The target is the SecDF P1 head subdomain domain-containing protein from Hyphomicrobiales.

Target sequence: MRLHFALAIGAWIGAATASVFADPLSLSVTKAQATIDPGTGLPVLNLELTPDSRTAFGVWTSDLVGKQITVSIDGIPVISPVVREPIRAGKLQISGDSSMKQLQDWAQRITEGQSKIAVDLKTD

Starting nanobody, numbered sequentially rather than by an antibody scheme: QVQLQESGGGLVQAGGSLRLSCAASGSSISRSLAGWYRQAPGKQREFVAISLRGSEDYAGSVKGRFTISRDNAKNTVYLQMNSLEPEDTAVYYCNVQKSARQYWGQGTQVTVSA

This is the structural model for those sequences.
Amino acid sequence: MRLHFALAIGAWIGAATASVFADPLSLSVTKAQATIDPGTGLPVLNLELTPDSRTAFGVWTSDLVGKQITVSIDGIPVISPVVREPIRAGKLQISGDSSMKQLQDWAQRITEGQSKIAVDLKTD
Amino acid sequence: QVQLQESGGGLVQAGGSLRLSCAASGSSISRSLAGWYRQAPGKQREFVAISLRGSEDYAGSVKGRFTISRDNAKNTVYLQMNSLEPEDTAVYYCNVQKSARQYWGQGTQVTVSA
Repeated sequence: MRLHFALAIGAWIGAATASVFADPLSLSVTKAQATIDPGTGLPVLNLELTPDSRTAFGVWTSDLVGKQITVSIDGIPVISPVVREPIRAGKLQISGDSSMKQLQDWAQRITEGQSKIAVDLKTD
Repeated sequence: QVQLQESGGGLVQAGGSLRLSCAASGSSISRSLAGWYRQAPGKQREFVAISLRGSEDYAGSVKGRFTISRDNAKNTVYLQMNSLEPEDTAVYYCNVQKSARQYWGQGTQVTVSA
């Protein structure tokens, strides 16, 4: 009587993460305001998206959790956050090394339609 | 550059169904945000549906009745419209955002009779 124990070799299917691809997305803004964040005391630029851009950004970010994106003003990268959850609230905050004056200039230019905001997947 | 051509509009009785198609040429739209908007005479264009990478969103007035879908092999976006109401009467436009630029079709008329 021979008993063969076949060891089930668990195949390590390396999770080949399918590359997530998306075209850059242009965002329209209803309100841009440079303020001091009360929690940090640092200058920030707060953006409220139009309803259409809010909806588009929510869908655009829906499968990007854990990915880094770049937010650009006039083609110039200004922040590159990691998406922690889909961004459905239609609000975006730009923080970092920018001075209050730089943020106020951006707020004015964005409000006047002089500056474009775009998001893209970071490819590093 | 992307060119978009809508089709599938027409006259339909209330409670009926239509399927709209948006065929894209010039570039692939498989990675691009695509959606449907509509404009009734004398009103502003309003959002209907959008899709990217299997995620979708809908205007509240069409949820449960309309379904956006894609056939990437045909470079085409669809809008299945069920349980149509007279309030759905409008010109329907396809929109694609590619390379941070928006592209629009010329529109297709949908008319829902009582």

Every structure and outcome here is a computer prediction, and none comes from a binding experiment.

What does R31N do in the nanobody's CDR1? It is predicted to be neutral, so the starting design remains the baseline. Like the arginine it replaces, Asn31 rests against target Phe21 and forms a backbone-to-backbone hydrogen bond with target Asp23. Neither contact seems to need a long, charged side chain.

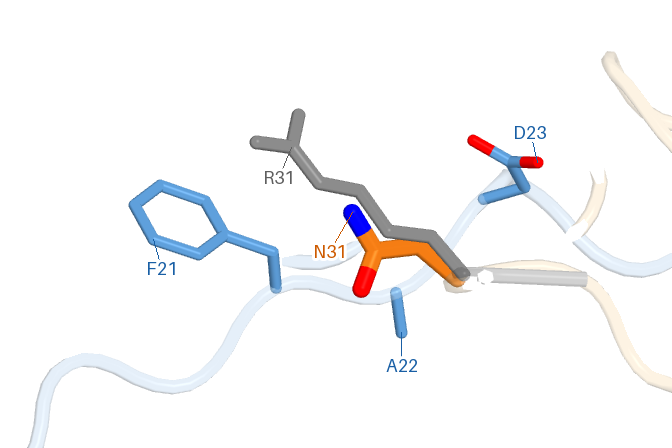
R31N beside target Phe21, Ala22 and Asp23, with the old side chain in gray, the new one in orange and target residues in blue. Dashes in these pictures mark polar contacts in a single prediction; the text goes by what most predictions agree on, which may be fewer bonds.

How about R31K/S51G, which edits both CDR1 and CDR2? This candidate scores about level with the baseline and is not kept. Lys31 preserves the contacts with target Phe21 and Asp23, while binder position 51 only grazes target Val59 as either serine or glycine.

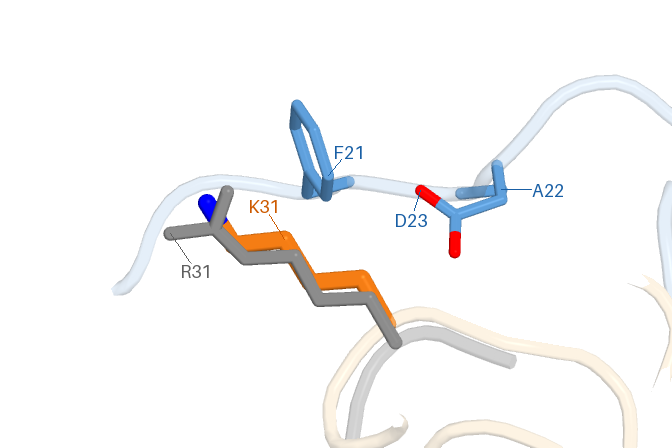
R31K with target Phe21, Ala22 and Asp23.

What happens with A100L in CDR3? The modelled interaction gets stronger, and this becomes the baseline. Ala100 touches target Pro24 and Ser26, with a backbone hydrogen bond to Pro24. Leucine gives up that bond but keeps both neighbors and also reaches target Leu25 and Ala118. The larger side chain probably helps by covering more of this mostly nonpolar patch.

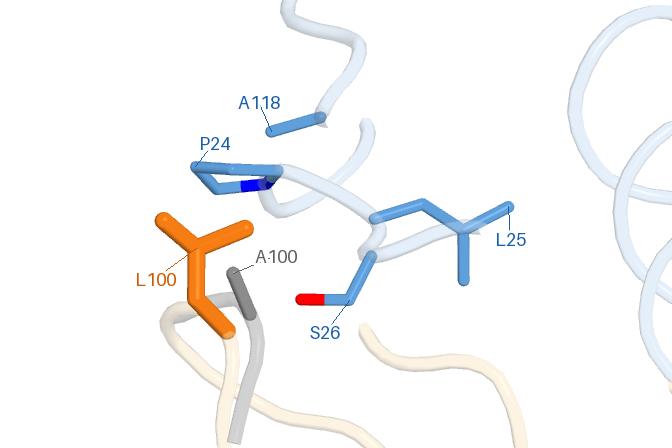
A100L with target Pro24, Leu25, Ser26 and Ala118.

How does L33G/L100I fare? It is far less likely to bind, by the model, and is dropped. In the baseline, Leu33 of CDR1 lies against target Leu25, Ala56 and Val59, while Leu100 covers the patch around target Pro24. The candidate cannot be placed reliably, so there are no new contacts to read. Glycine may leave a hydrophobic cavity and isoleucine branches differently from leucine, but the two effects cannot be separated here.

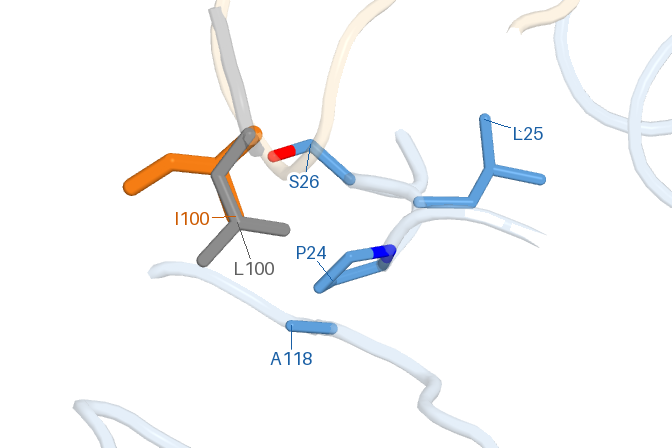
L100I, laid onto the earlier design's pose, with target Pro24, Leu25, Ser26 and Ala118.

What comes of R53Q in CDR2? The edit is predicted to be deleterious, and the baseline stands. Arg53 leans against target Asp63, whereas glutamine only brushes target Val20, Phe21, Ala22 and Asp63. A long, positive side chain plausibly suits that acidic neighbor better, and a new contact between binder Leu52 and target Ala22 does not make up the difference.

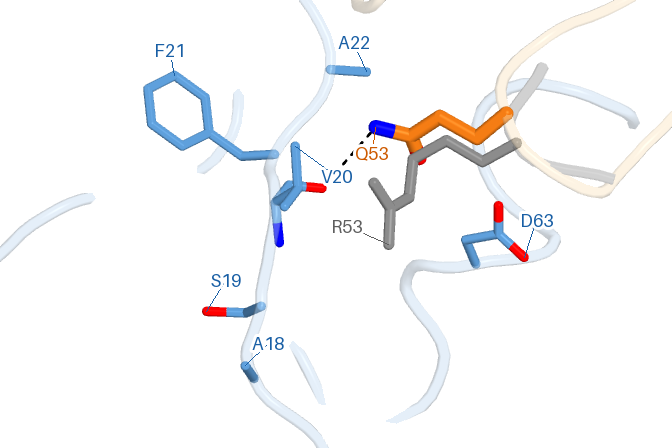
R53Q with target Ala18, Ser19, Val20, Phe21, Ala22 and Asp63.

Where does the CDR3 pair K98V/L100Q land? It scores below the baseline and is set aside. Val98 cannot form lysine's salt bridge with target Asp23, and Gln100 keeps target Pro24 and Ser26 but loses Leu25 and Ala118. Binder Arg31 also loses its backbone bond to Asp23, although binder Arg53 and Gln97 pick up target Ala22 and Ser26, respectively. The missing charge pair, the reduced nonpolar cover or both could be responsible.

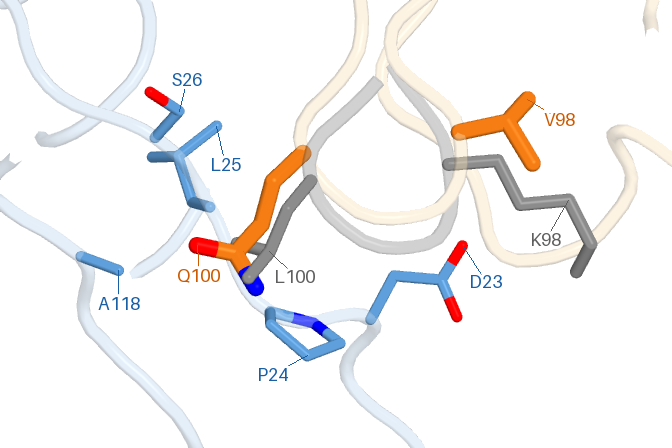
K98V/L100Q with target Asp23, Pro24, Leu25, Ser26 and Ala118.

What is the effect of G54I in CDR2? The modelled interaction becomes much stronger, and the edit joins A100L in the baseline. Gly54 has no lasting contact with the target, but Ile54 sits against target Asp63 and makes a backbone hydrogen bond to it. Binder Arg53 and Ser55 gain backbone bonds to Asp63 too, and binder Arg31 now touches target Ala22. Replacing the flexible glycine may settle the loop into a shape that cradles the aspartate.

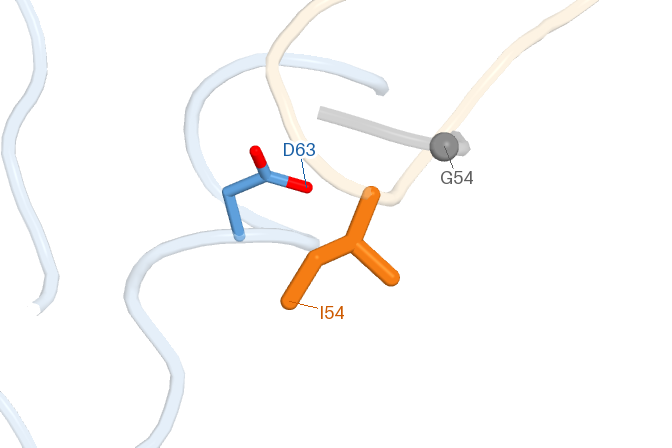
G54I with target Asp63.

How does the nanobody respond to L33R/R53H? The pair is predicted to be strongly deleterious and is discarded. Baseline Leu33 nestles among target Leu25, Ala56, Val59 and Trp60, while Arg53 hydrogen-bonds to the backbone of target Ser19 and, through its own backbone, to target Asp63. No dependable binding arrangement emerges for the candidate. Forcing a charged arginine into that hydrophobic site is a likely cost, though the histidine may contribute.

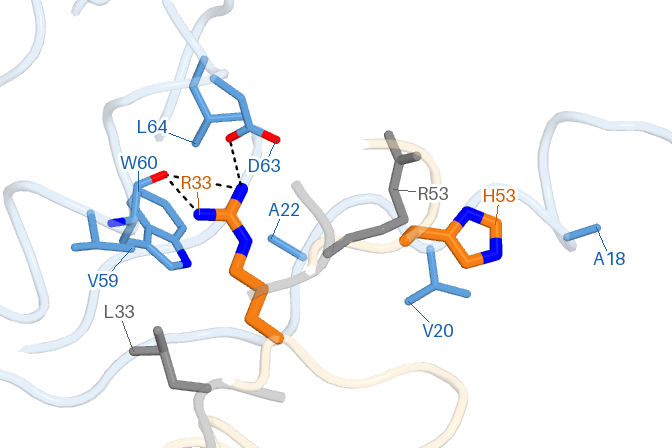
L33R/R53H with target Ala18, Val20, Ala22, Val59, Trp60, Asp63 and Leu64.

What about S99N in CDR3? The modelled interaction is essentially unchanged, and the baseline keeps its serine. Both side chains only skim target Asp23 and Pro24, so exchanging one small polar group for another has little to disturb.

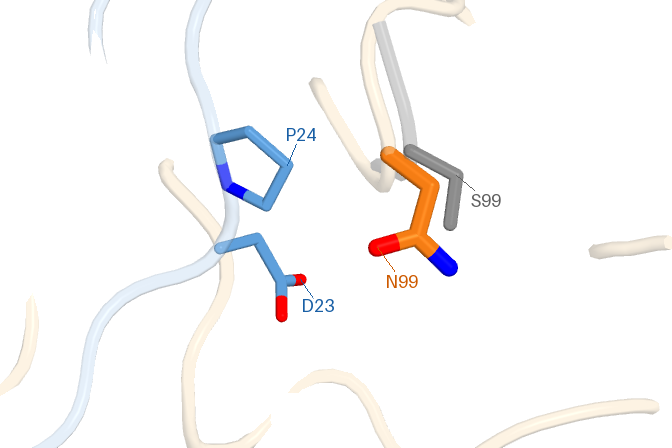
S99N with target Asp23 and Pro24.

What follows from L52T/L100F? The candidate scores far below the baseline and goes no further. Leu52 contacts target Trp60 and Asp63; threonine trades Trp60 for Val59 and adds a hydrogen bond to Asp63. Phe100 retains target Pro24 and Ala118 but loses Leu25 and Ser26, including a backbone bond to the latter. Elsewhere, binder Arg31 parts from target Ala22, Leu33 from Val59, and Arg53's backbone from Asp63, while binder Ser55 gains a bond to target Ser62. Such scattered changes suggest a shifted fit that cannot be pinned on either edit.

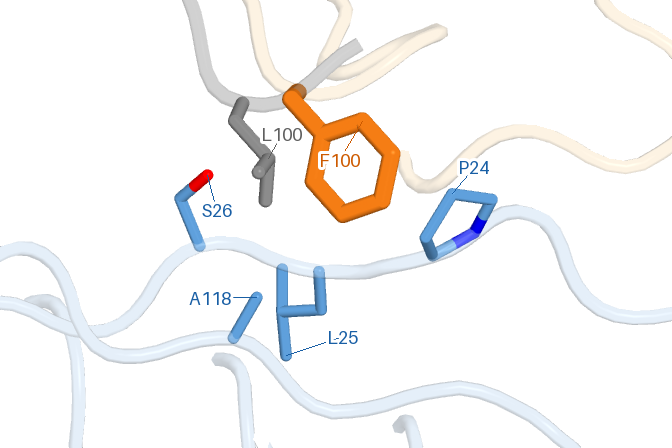
L100F with target Pro24, Leu25, Ser26 and Ala118.

How do the two asparagines of R31N/I54N perform? They make the nanobody less likely to bind, by the model, and neither is kept. Asn31 holds on to target Phe21 and Asp23 but not Ala22. Asn54 has no persistent target contact, and binder Arg53 and Ser55 lose their backbone bonds to target Asp63, even as Arg53 gains a salt bridge to it. Since R31N alone is neutral in the starting design, I54N is the likelier cause.

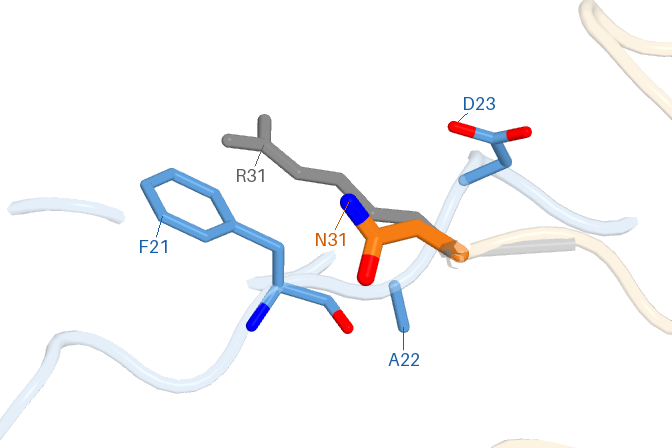
R31N with target Phe21, Ala22 and Asp23.

And I54K? It is predicted to be neutral, so Ile54 stays. Lysine reproduces isoleucine's contact with target Asp63, backbone hydrogen bond included. Both offer a stretch of nonpolar carbon, and both are less prone than glycine or asparagine to unusual backbone turns. Loop shape may therefore matter more than charge here.

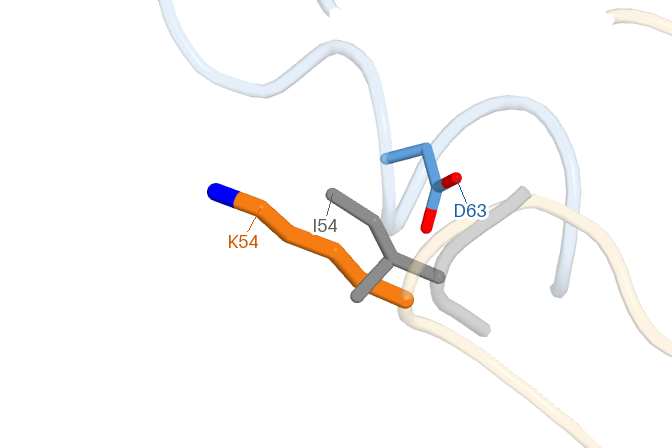
I54K with target Asp63.

What does R31M/L100S bring? The modelled interaction gets weaker, leaving the baseline as it is. Met31 keeps arginine's contacts with target Phe21, Ala22 and Asp23. Ser100 hydrogen-bonds to target Pro24 and Ser26 but gives up leucine's close fit against those residues and against Leu25 and Ala118. The contacts point toward position 100, where polar bonds seem a poor substitute for nonpolar bulk, although neither edit is tested alone.

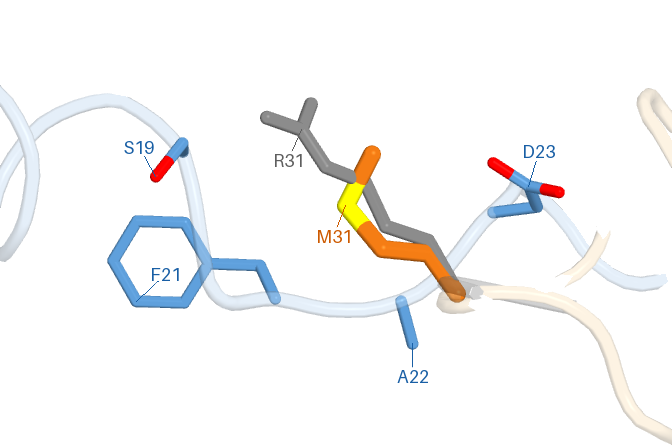
R31M with target Ser19, Phe21, Ala22 and Asp23.

How does Q97K/S99N in CDR3 compare? It is predicted to be beneficial, and both edits enter the baseline. Gln97 touches target Leu25; lysine keeps that contact, reaches target Ala56 and forms a salt bridge with target Asp52. The binder's framework Tyr37 also meets Asp52 and hydrogen-bonds to it. Asn99 still hardly reaches target Asp23 and Pro24, and S99N alone is neutral, so the gain most likely comes from Lys97 pairing its charge with the aspartate.

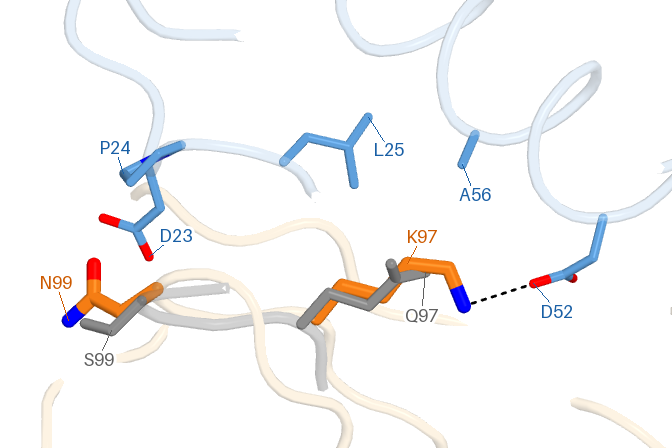
Q97K/S99N with target Asp23, Pro24, Leu25, Asp52 and Ala56.

What happens under R53V/K98T? The candidate scores far below the baseline and is rejected. Before the edits, Arg53 makes a backbone bond to target Asp63 and Lys98 a salt bridge with target Asp23; afterward, the model cannot settle on a bound position. Each edit replaces a long, positive side chain near an aspartate with a short, branched one. Lost charge complementarity is a reasonable guess, with each edit's share unknown.

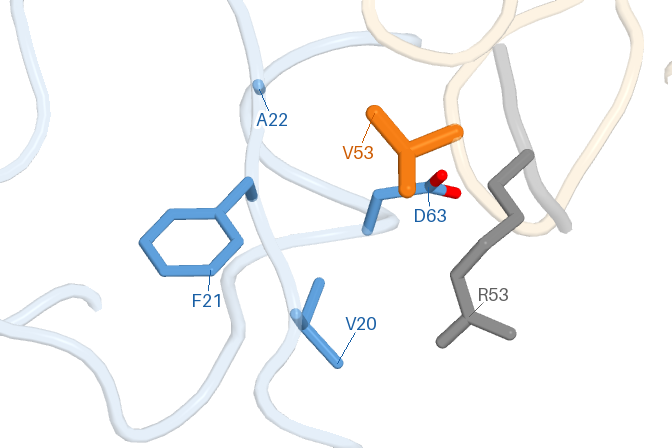
R53V, laid onto the earlier design's pose, with target Val20, Phe21, Ala22 and Asp63.

What does S51G do on its own? The nanobody is about as likely to bind, by the model, and Ser51 is retained. With or without its side chain, this residue makes only glancing contact with target Val59, in keeping with the neutral result for R31K/S51G.

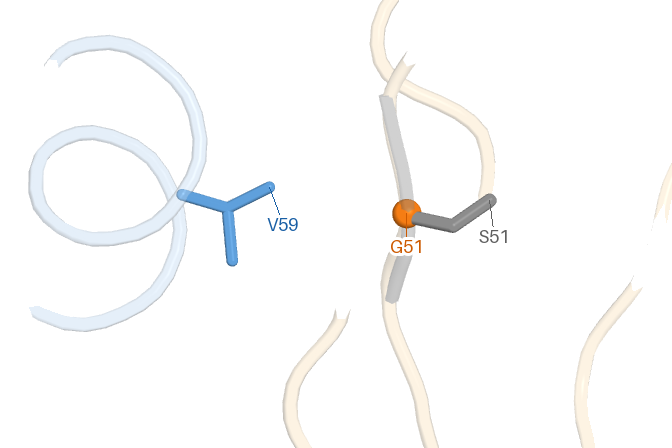
S51G with target Val59.

How does L33W play out in CDR1? It is predicted to be highly deleterious, and the baseline holds. Leucine fits among target Leu25, Ala56, Val59 and Trp60, while the tryptophan candidate yields no trustworthy complex. Hydrophobicity alone appears insufficient, perhaps because the rigid double ring is too large for the space.

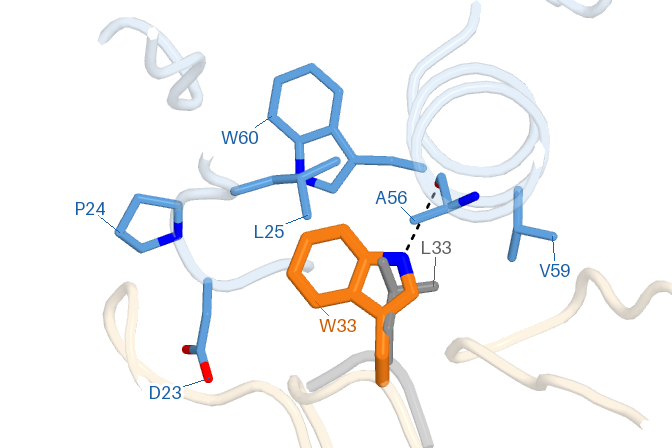
L33W with target Asp23, Pro24, Leu25, Ala56, Val59 and Trp60.

What about L52K in CDR2? The modelled interaction gets much weaker, and the edit is not adopted. Leu52 lies against target Trp60 and Asp63, but with lysine the nanobody's placement becomes uncertain. Despite the nearby aspartate, this position seems to call for a nonpolar partner for the tryptophan, which would also fit the loss of that contact in L52T/L100F.

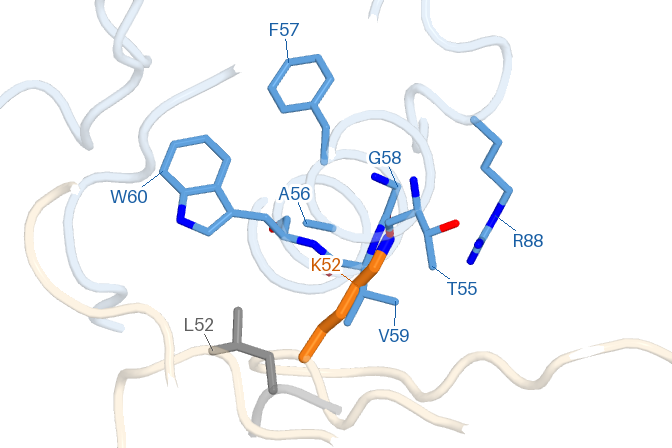
L52K, laid onto the earlier design's pose, with target Thr55, Ala56, Phe57, Gly58, Val59, Trp60 and Arg88.

The best design overall carries G54I/Q97K/S99N/A100L. It scores far above the starting nanobody, and its interface is predicted with confidence.

Final sequence: QVQLQESGGGLVQAGGSLRLSCAASGSSISRSLAGWYRQAPGKQREFVAISLRISEDYAGSVKGRFTISRDNAKNTVYLQMNSLEPEDTAVYYCNVKKNLRQYWGQGTQVTVSA

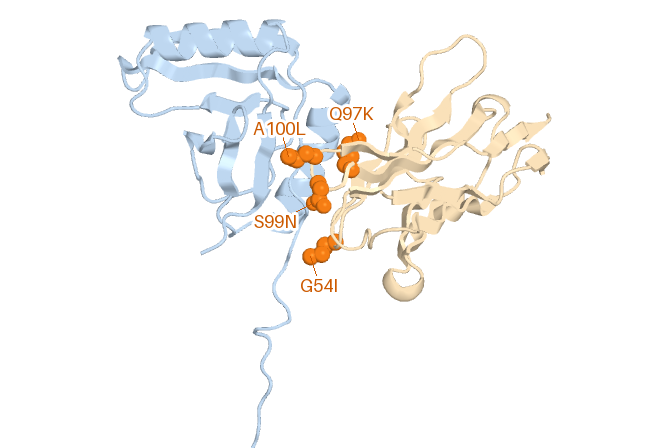
The final complex, with the target in pale blue, the binder in pale orange and side chains that differ from the start as orange spheres.

Against this target, the predictions favor a closely fitted hydrophobic core built from medium-sized side chains. Binder Leu33 sits among target Leu25, Ala56, Val59 and Trp60, binder Leu52 meets Trp60, and binder Leu100 covers target Pro24, Leu25, Ser26 and Ala118. Binder Phe47 and Ile50 add contacts with target Thr55 and Ala56, though neither is varied.

Around that core, the model prefers partners for the target's aspartates. Target Asp23 takes a salt bridge from binder Lys98 and hydrogen bonds from Ser32 and the backbone of Arg31. Target Asp52 pairs with binder Lys97 and Tyr37. Target Asp63 is held by the backbone of binder residues 53 to 55, an arrangement favored with arginine at 53 and isoleucine or lysine at 54. Binder positions 31, 51 and 99 tolerate some substitution.

The predictions argue most directly against tryptophan at binder position 33, lysine at 52, glutamine at 53, glycine at 54 and alanine at 100. On the less certain evidence of paired edits, they also discourage glycine or arginine at 33, threonine at 52, asparagine at 54, giving up the lysine at 98, and replacing Leu100 with a polar or differently shaped side chain.